# An antibody Fv against a DUF370 protein

The target was a bacterial DUF370 domain-containing protein. Its site combined strand residues with neighbouring helices and loops, offering both exposed backbone and hydrophobic side chains.

Target sequence: MFLHIGGDYMVFTKDIVAIIDMERSTVSQDTRNFLKTSEEEGFIVNVDENELPKSIIITQGKYSNKVYLSPISTTTLYKRFMKKE

Starting Fv: VH: DVQLQESGPSLVKPSQTLSLTCSVTGDSIKNKLWSWIRKFPGNRLEYMGFVLSGDLTGYNPSLKSRISITRDTSKNQYYLDLNSVTTEDTATYYCANTHNGYWGQGTLVTVSA VL: DIVLTQSPATLSVTPGNSVSLSCRASQSITGALHWYQQKSHESPRLLIKYASILLSGIPSRFSGSGSGTDFTLSINSVETEDFGMYFCQQLFGLHFTFGGGTKLEIK

Co-folded model of the target and the binder:
Amino acid sequence: MFLHIGGDYMVFTKDIVAIIDMERSTVSQDTRNFLKTSEEEGFIVNVDENELPKSIIITQGKYSNKVYLSPISTTTLYKRFMKKE
Amino acid sequence: DVQLQESGPSLVKPSQTLSLTCSVTGDSIKNKLWSWIRKFPGNRLEYMGFVLSGDLTGYNPSLKSRISITRDTSKNQYYLDLNSVTTEDTATYYCANTHNGYWGQGTLVTVSA
Amino acid sequence: DIVLTQSPATLSVTPGNSVSLSCRASQSITGALHWYQQKSHESPRLLIKYASILLSGIPSRFSGSGSGTDFTLSINSVETEDFGMYFCQQLFGLHFTFGGGTKLEIK
Repeated sequence: MFLHIGGDYMVFTKDIVAIIDMERSTVSQDTRNFLKTSEEEGFIVNVDENELPKSIIITQGKYSNKVYLSPISTTTLYKRFMKKE
Repeated sequence: DVQLQESGPSLVKPSQTLSLTCSVTGDSIKNKLWSWIRKFPGNRLEYMGFVLSGDLTGYNPSLKSRISITRDTSKNQYYLDLNSVTTEDTATYYCANTHNGYWGQGTLVTVSA
Repeated sequence: DIVLTQSPATLSVTPGNSVSLSCRASQSITGALHWYQQKSHESPRLLIKYASILLSGIPSRFSGSGSGTDFTLSINSVETEDFGMYFCQQLFGLHFTFGGGTKLEIK
């Protein structure tokens, strides 16, 4: 099962660890440090560089893990996620 | 069959560093999120933090100044260091991959003079 | 900080009856809530992901519902093996907070 997270990006639902709200959570120091470290370590995938991100999707997987910045709200992503189950 | 096992001291003195090891068998720790969680007397759970592949971490803000979670992929282990402990750090400590529902058995650590 | 408030703190029930456990979030967390069971001297066991997704191997008498701020874990026809602690956990913010727990005990 795949979840569309914007642009041409799809992720396996089984690999999704968390879908984090980026609006209020991106102002917290912990979220900023997480994103900074993710970028420095090369984990960031910016789904649409022309849009302000609304969510952070943390994934884990057999071959790699990535932290996606998505222009799609957590509300919309969870609605999509729940319909796939 | 994925198994997690905590190991480390059961007694630590105040102001010292609590150091725990989680040994993982049945799966590689690469590319997965590994957590430390503790249960206080009185049955309250606290999420302490995680480490993800590439040593990316996320820590509970109340612990951020004194917590470190690291890993050694060659030993398939990950670690908790909690500095400057007090008696309020007495708890049962669990290592876990909560996404897949895997937990260690827990290890009781008592902080006492 | 997102605070999860579980109620009641203790719920006494006769086996065979059905119960509902409440978890309320201090802000909307959409559906980003997990439910755990912890029996005495055992590690927590994940029951439900994302408010309503029952994990494989968990009895079908368990179900979850809710979104936003109000979430419910329901146990239809409680069995003696179900007694213990129940915790909710949010994954909406990076600090994956647990609720304070509900103790389910025999009446």

Every structure and binding effect here was predicted by a model, not measured. Numbering is sequential along each chain, and binder residues are marked heavy or light.

## The strand at target I20 and the helix at target F34

In step 1, light F92->N improved the predicted affinity. The phenylalanine had packed against target D21 and T74 and shared a backbone hydrogen bond with D21. Asparagine gave up the packing but still bonded to that backbone, suggesting that a small polar group suited this acidic neighbourhood. The substitution was kept.

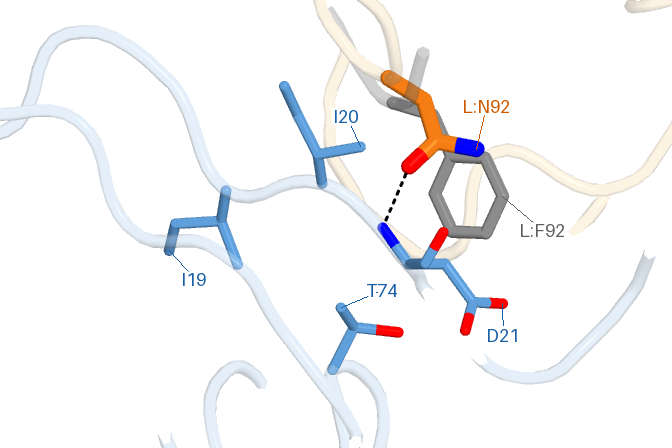
Light F92->N beside target D21 and T74, with the old side chain gray, the new one orange and target residues blue. The close-ups each come from a single predicted structure, whose polar contacts are dashed; only those that persist from model to model count as bonds in the text.

With heavy L56->F in step 2, the binder was predicted to bind far more loosely. Leucine had rested against target F34, T37, S38 and F43, whereas the variant could not be placed reliably. The rigid ring may have been too large, and leucine stayed.

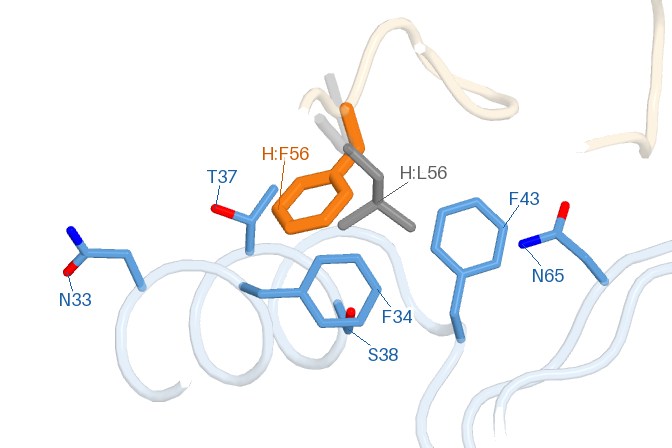
Heavy L56->F laid onto the earlier pose, near target F34, T37, S38 and F43.

Step 3 paired light N92->K with light G93->V, and the modelled hold loosened sharply. Asparagine had bonded to the target D21 backbone, and glycine had grazed target I20. No dependable pose emerged, so neither the charge nor the branching could be blamed alone. Both were dropped.

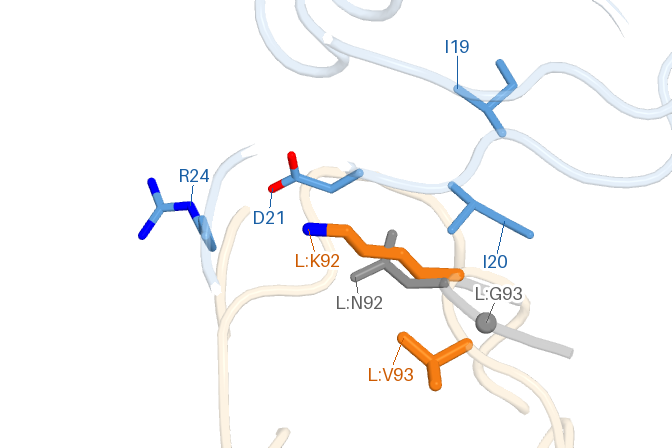
Light N92->K and G93->V laid onto the earlier pose, near target I20, D21 and R24.

Introduced in step 4, light L94->Q severely compromised the predicted affinity. Leucine had packed against target T31 and F34, but glutamine only brushed target I20, D21 and T26. The pose shifted, and heavy N31 lost its hydrogen bonds to the target G61 loop. Leucine, probably a hydrophobic anchor, was retained.

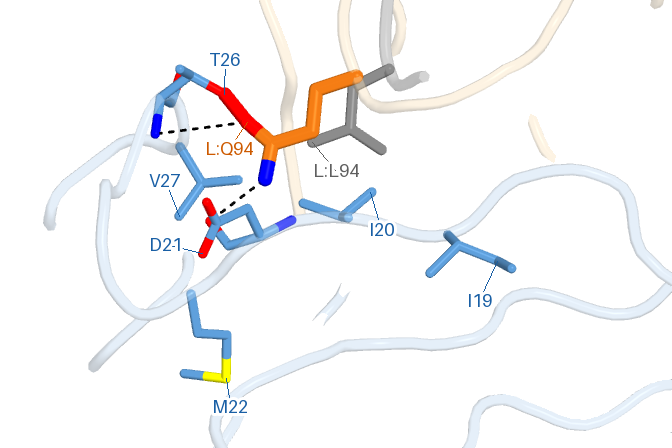
Light L94->Q near target I20, D21 and T26, with the old binder laid onto the new pose.

Once heavy L33->Y and light L94->Y were combined in step 5, computed binding was much weaker. The heavy leucine had made a backbone hydrogen bond to target Q60, and the light one had lain against target T31 and F34. The variant's placement was uncertain. Either ring might have crowded the interface, and neither was kept.

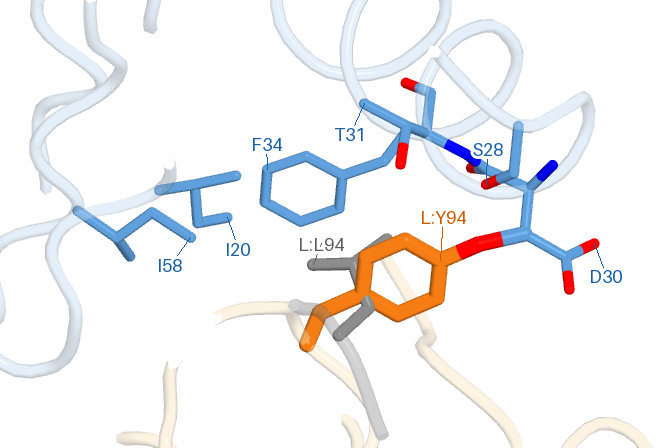
Light L94->Y near target I20, T31 and F34.

With heavy G58->S and light G93->D present in step 6, the predicted hold tightened. Heavy G58 had lacked a steady partner, while serine lightly touched target D30 and F34. Light G93 had only skimmed target I20, while aspartate hydrogen-bonded to target S28 and T31, whose hydroxyls are natural partners for a carboxylate. Both substitutions went forward, their contributions unresolved.

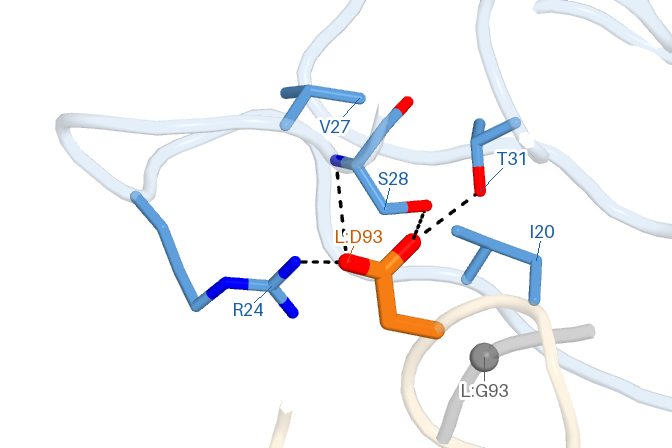
Light G93->D beside target I20, S28 and T31.

## Target F43 and the loop around G61

Step 7 introduced heavy G54->L, which lowered the predicted affinity. Glycine had scarcely reached target E41 and F43, and leucine packed against F43. That added contact did not explain the loss, though the binder loop may have needed glycine's flexibility. Glycine remained.

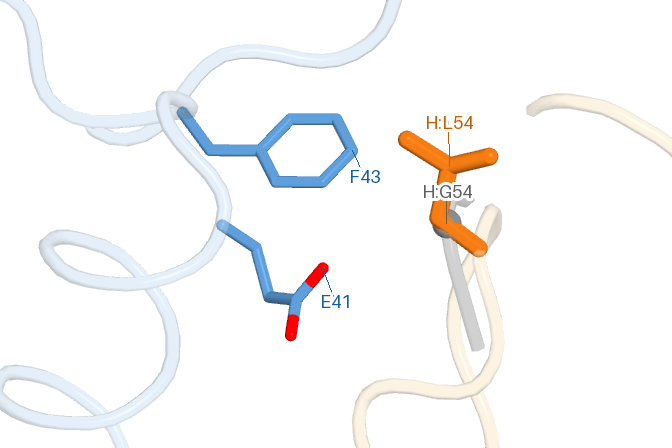
Heavy G54->L beside target E41 and F43.

After heavy L56->Q in step 8, the binder was expected to bind more tightly. Glutamine preserved leucine's packing against target F34 and F43 and replaced packing at target T37 and S38 with hydrogen bonds to target S38 and N65. A flexible chain with a polar tip apparently matched this mixed surface better than leucine or phenylalanine. It was carried forward.

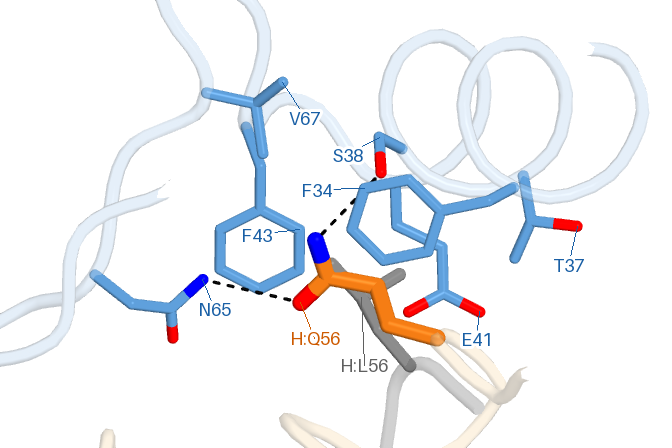
Heavy L56->Q among target F34, S38, F43 and N65.

Heavy N31->D, in step 9, strengthened the modelled hold. Both residues shared a backbone hydrogen bond with target G61. Aspartate left target Y63 and S64, packed against target G61 and K62, and hydrogen-bonded to target N65. The nearby lysine may have favored its charge, although no salt bridge appeared. This became the best design so far.

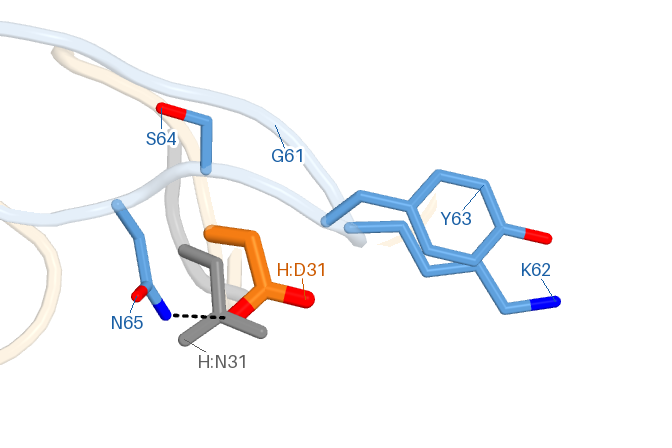
Heavy N31->D alongside target residues G61 to N65.

## The helix at target Y78 and the rim at Q60

In step 10, light T30->E compromised the predicted affinity. Threonine had bonded to target T74 and packed against target T75 and Y78. Glutamate bonded to both target threonines, but hydrogen bonds from heavy S58 to target D30 and from light N92 to target D21 disappeared. Fitting the longer chain may have cost more elsewhere than it gained locally, and it was dropped.

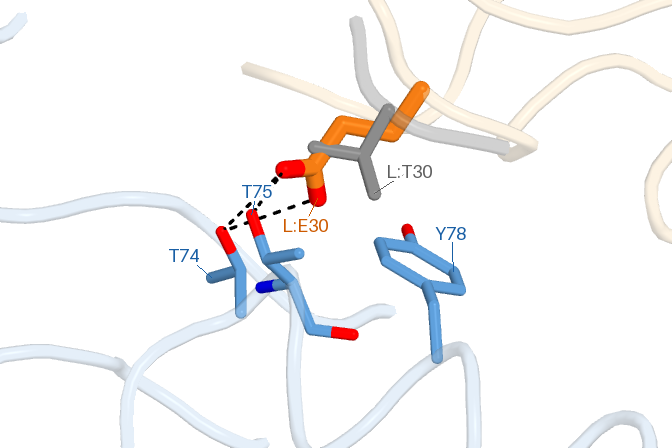
Light T30->E beside target T74, T75 and Y78.

With heavy D31->E in step 11, the binder was predicted to bind about as before. Glutamate kept the contacts with target G61 and K62 but lost the hydrogen bond to target N65, implying that this bond mattered little. Aspartate stayed.

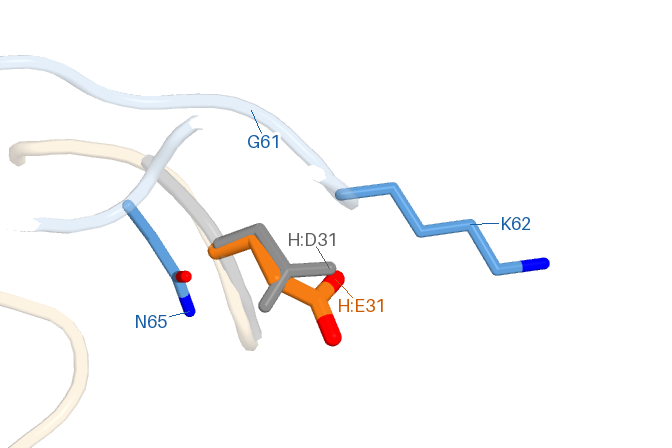
Heavy D31->E near target G61, K62 and N65.

The computed hold was about the same with heavy K32->L in step 12. Both side chains lay against target Q60, so packing there seemed not to need a positive charge. Lysine was retained.

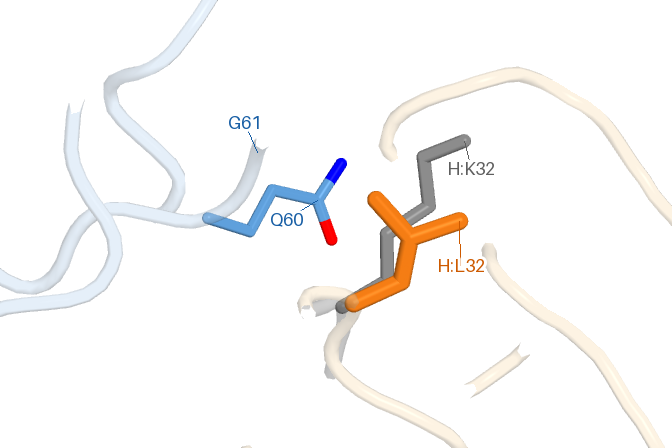
Heavy K32->L beside target Q60 and G61.

## The surface from target K14 to A18 and the helix at F81

Introduced in step 13, heavy H99->R greatly reduced the predicted affinity. Like histidine, arginine bonded to the backbones of target K14 and I16, but its packing moved from target V17 and Q60 to K14. Packing of heavy Q56 against target F34 and of light L91 against target A18 also vanished. The compact ring, which was kept, probably supplied a fit that hydrogen bonds alone could not replace.

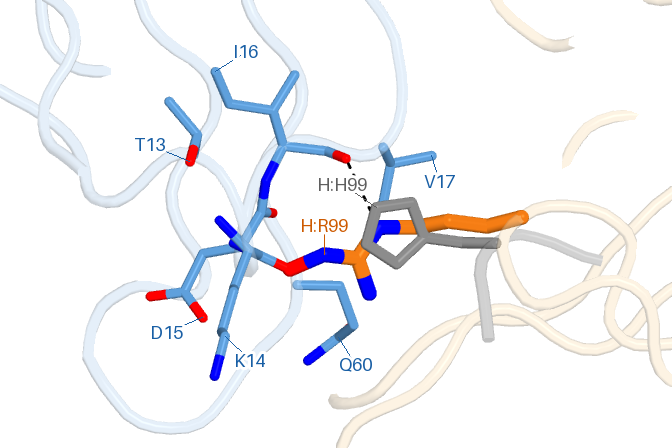
Heavy H99->R among target K14, I16, V17 and Q60.

Step 14 combined light G31->F with light I53->M, and modelled binding was looser. Phenylalanine packed against target Y78 and M82, where glycine had hardly met Y78. Methionine lay against target F81 and E85, replacing isoleucine's contact with M82. Light T30 lost its hydrogen bond to target T74, perhaps because added bulk unsettled the fit. Neither substitution could be singled out, and both were discarded.

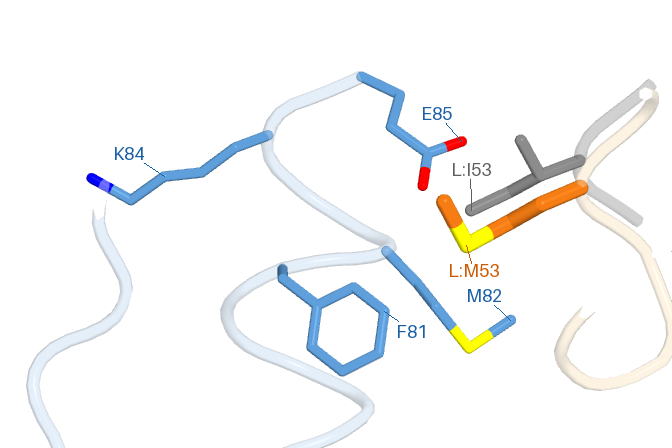
Light I53->M near target F81, M82 and E85.

With light F96->W in step 15, the predicted hold stayed roughly level. Tryptophan preserved the packing against target A18 and also reached target I20. There seemed to be room for a larger ring but no clear reward, so phenylalanine remained.

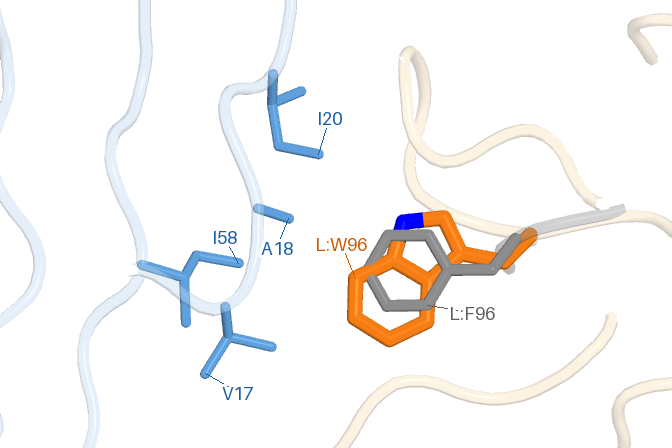
Light F96->W beside target A18 and I20.

In step 16, light T30->S together with light Y50->V improved the predicted affinity. Serine kept threonine's contacts with target T74 and Y78 and turned packing at target T75 into a hydrogen bond. Valine lost tyrosine's bond to the target I16 backbone but still packed against target Y78 and F81. Light S28 also gained a backbone hydrogen bond to target R24. Smaller side chains may have seated better against the helix, although neither was tested alone. Both were kept.

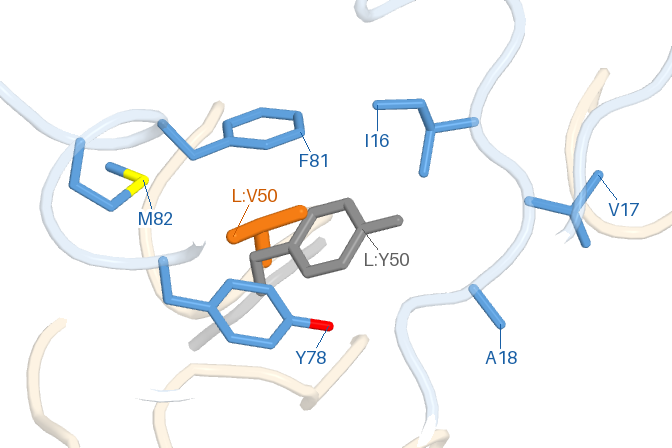
Light Y50->V near target I16, Y78 and F81.

## The whole interface

The design from step 16 was the best overall, with predicted binding far better than at the start. It carried heavy N31->D, L56->Q and G58->S, and light T30->S, Y50->V, F92->N and G93->D.

Final Fv: VH: DVQLQESGPSLVKPSQTLSLTCSVTGDSIKDKLWSWIRKFPGNRLEYMGFVLSGDQTSYNPSLKSRISITRDTSKNQYYLDLNSVTTEDTATYYCANTHNGYWGQGTLVTVSA VL: DIVLTQSPATLSVTPGNSVSLSCRASQSISGALHWYQQKSHESPRLLIKVASILLSGIPSRFSGSGSGTDFTLSINSVETEDFGMYFCQQLNDLHFTFGGGTKLEIK

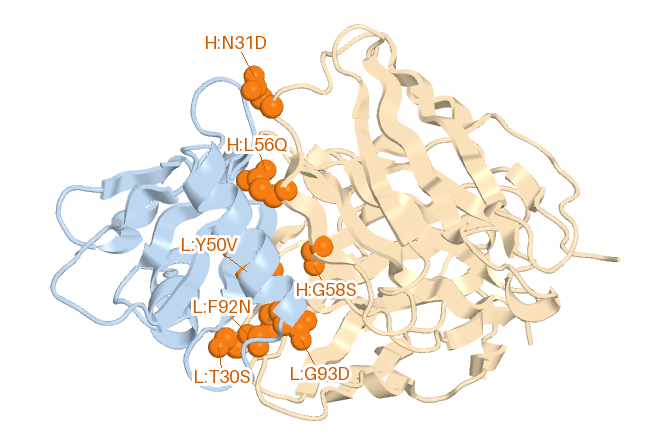
The final complex, with the target pale blue, the binder pale orange and side chains that differ from the start as orange spheres.

The predictions favored a binder that covered the target's hydrophobic side chains: light L94 with heavy F50 and L52 at target F34, light L91 and an aromatic at light 96 over target A18, and light V50 and I53 at target F81. They also favored hydrogen bonds to exposed target backbone, from heavy H99 to K14 and I16, from light N92 to D21, and from the backbone of an acidic heavy 31 to G61.

Near target hydroxyls, they favored polar partners of suitable length, most clearly glutamine at heavy 56. Serines at light 30 and heavy 58 and aspartate at light 93 were supported only within paired substitutions, and the aspartate's hydrogen bonds came and went between models.

The predictions argued against phenylalanine at heavy 56, arginine at heavy 99 and glutamine at light 94, and less strongly against leucine at heavy 54 and glutamate at light 30. They favored side chains that fitted the existing pose over larger ones that merely added local contacts.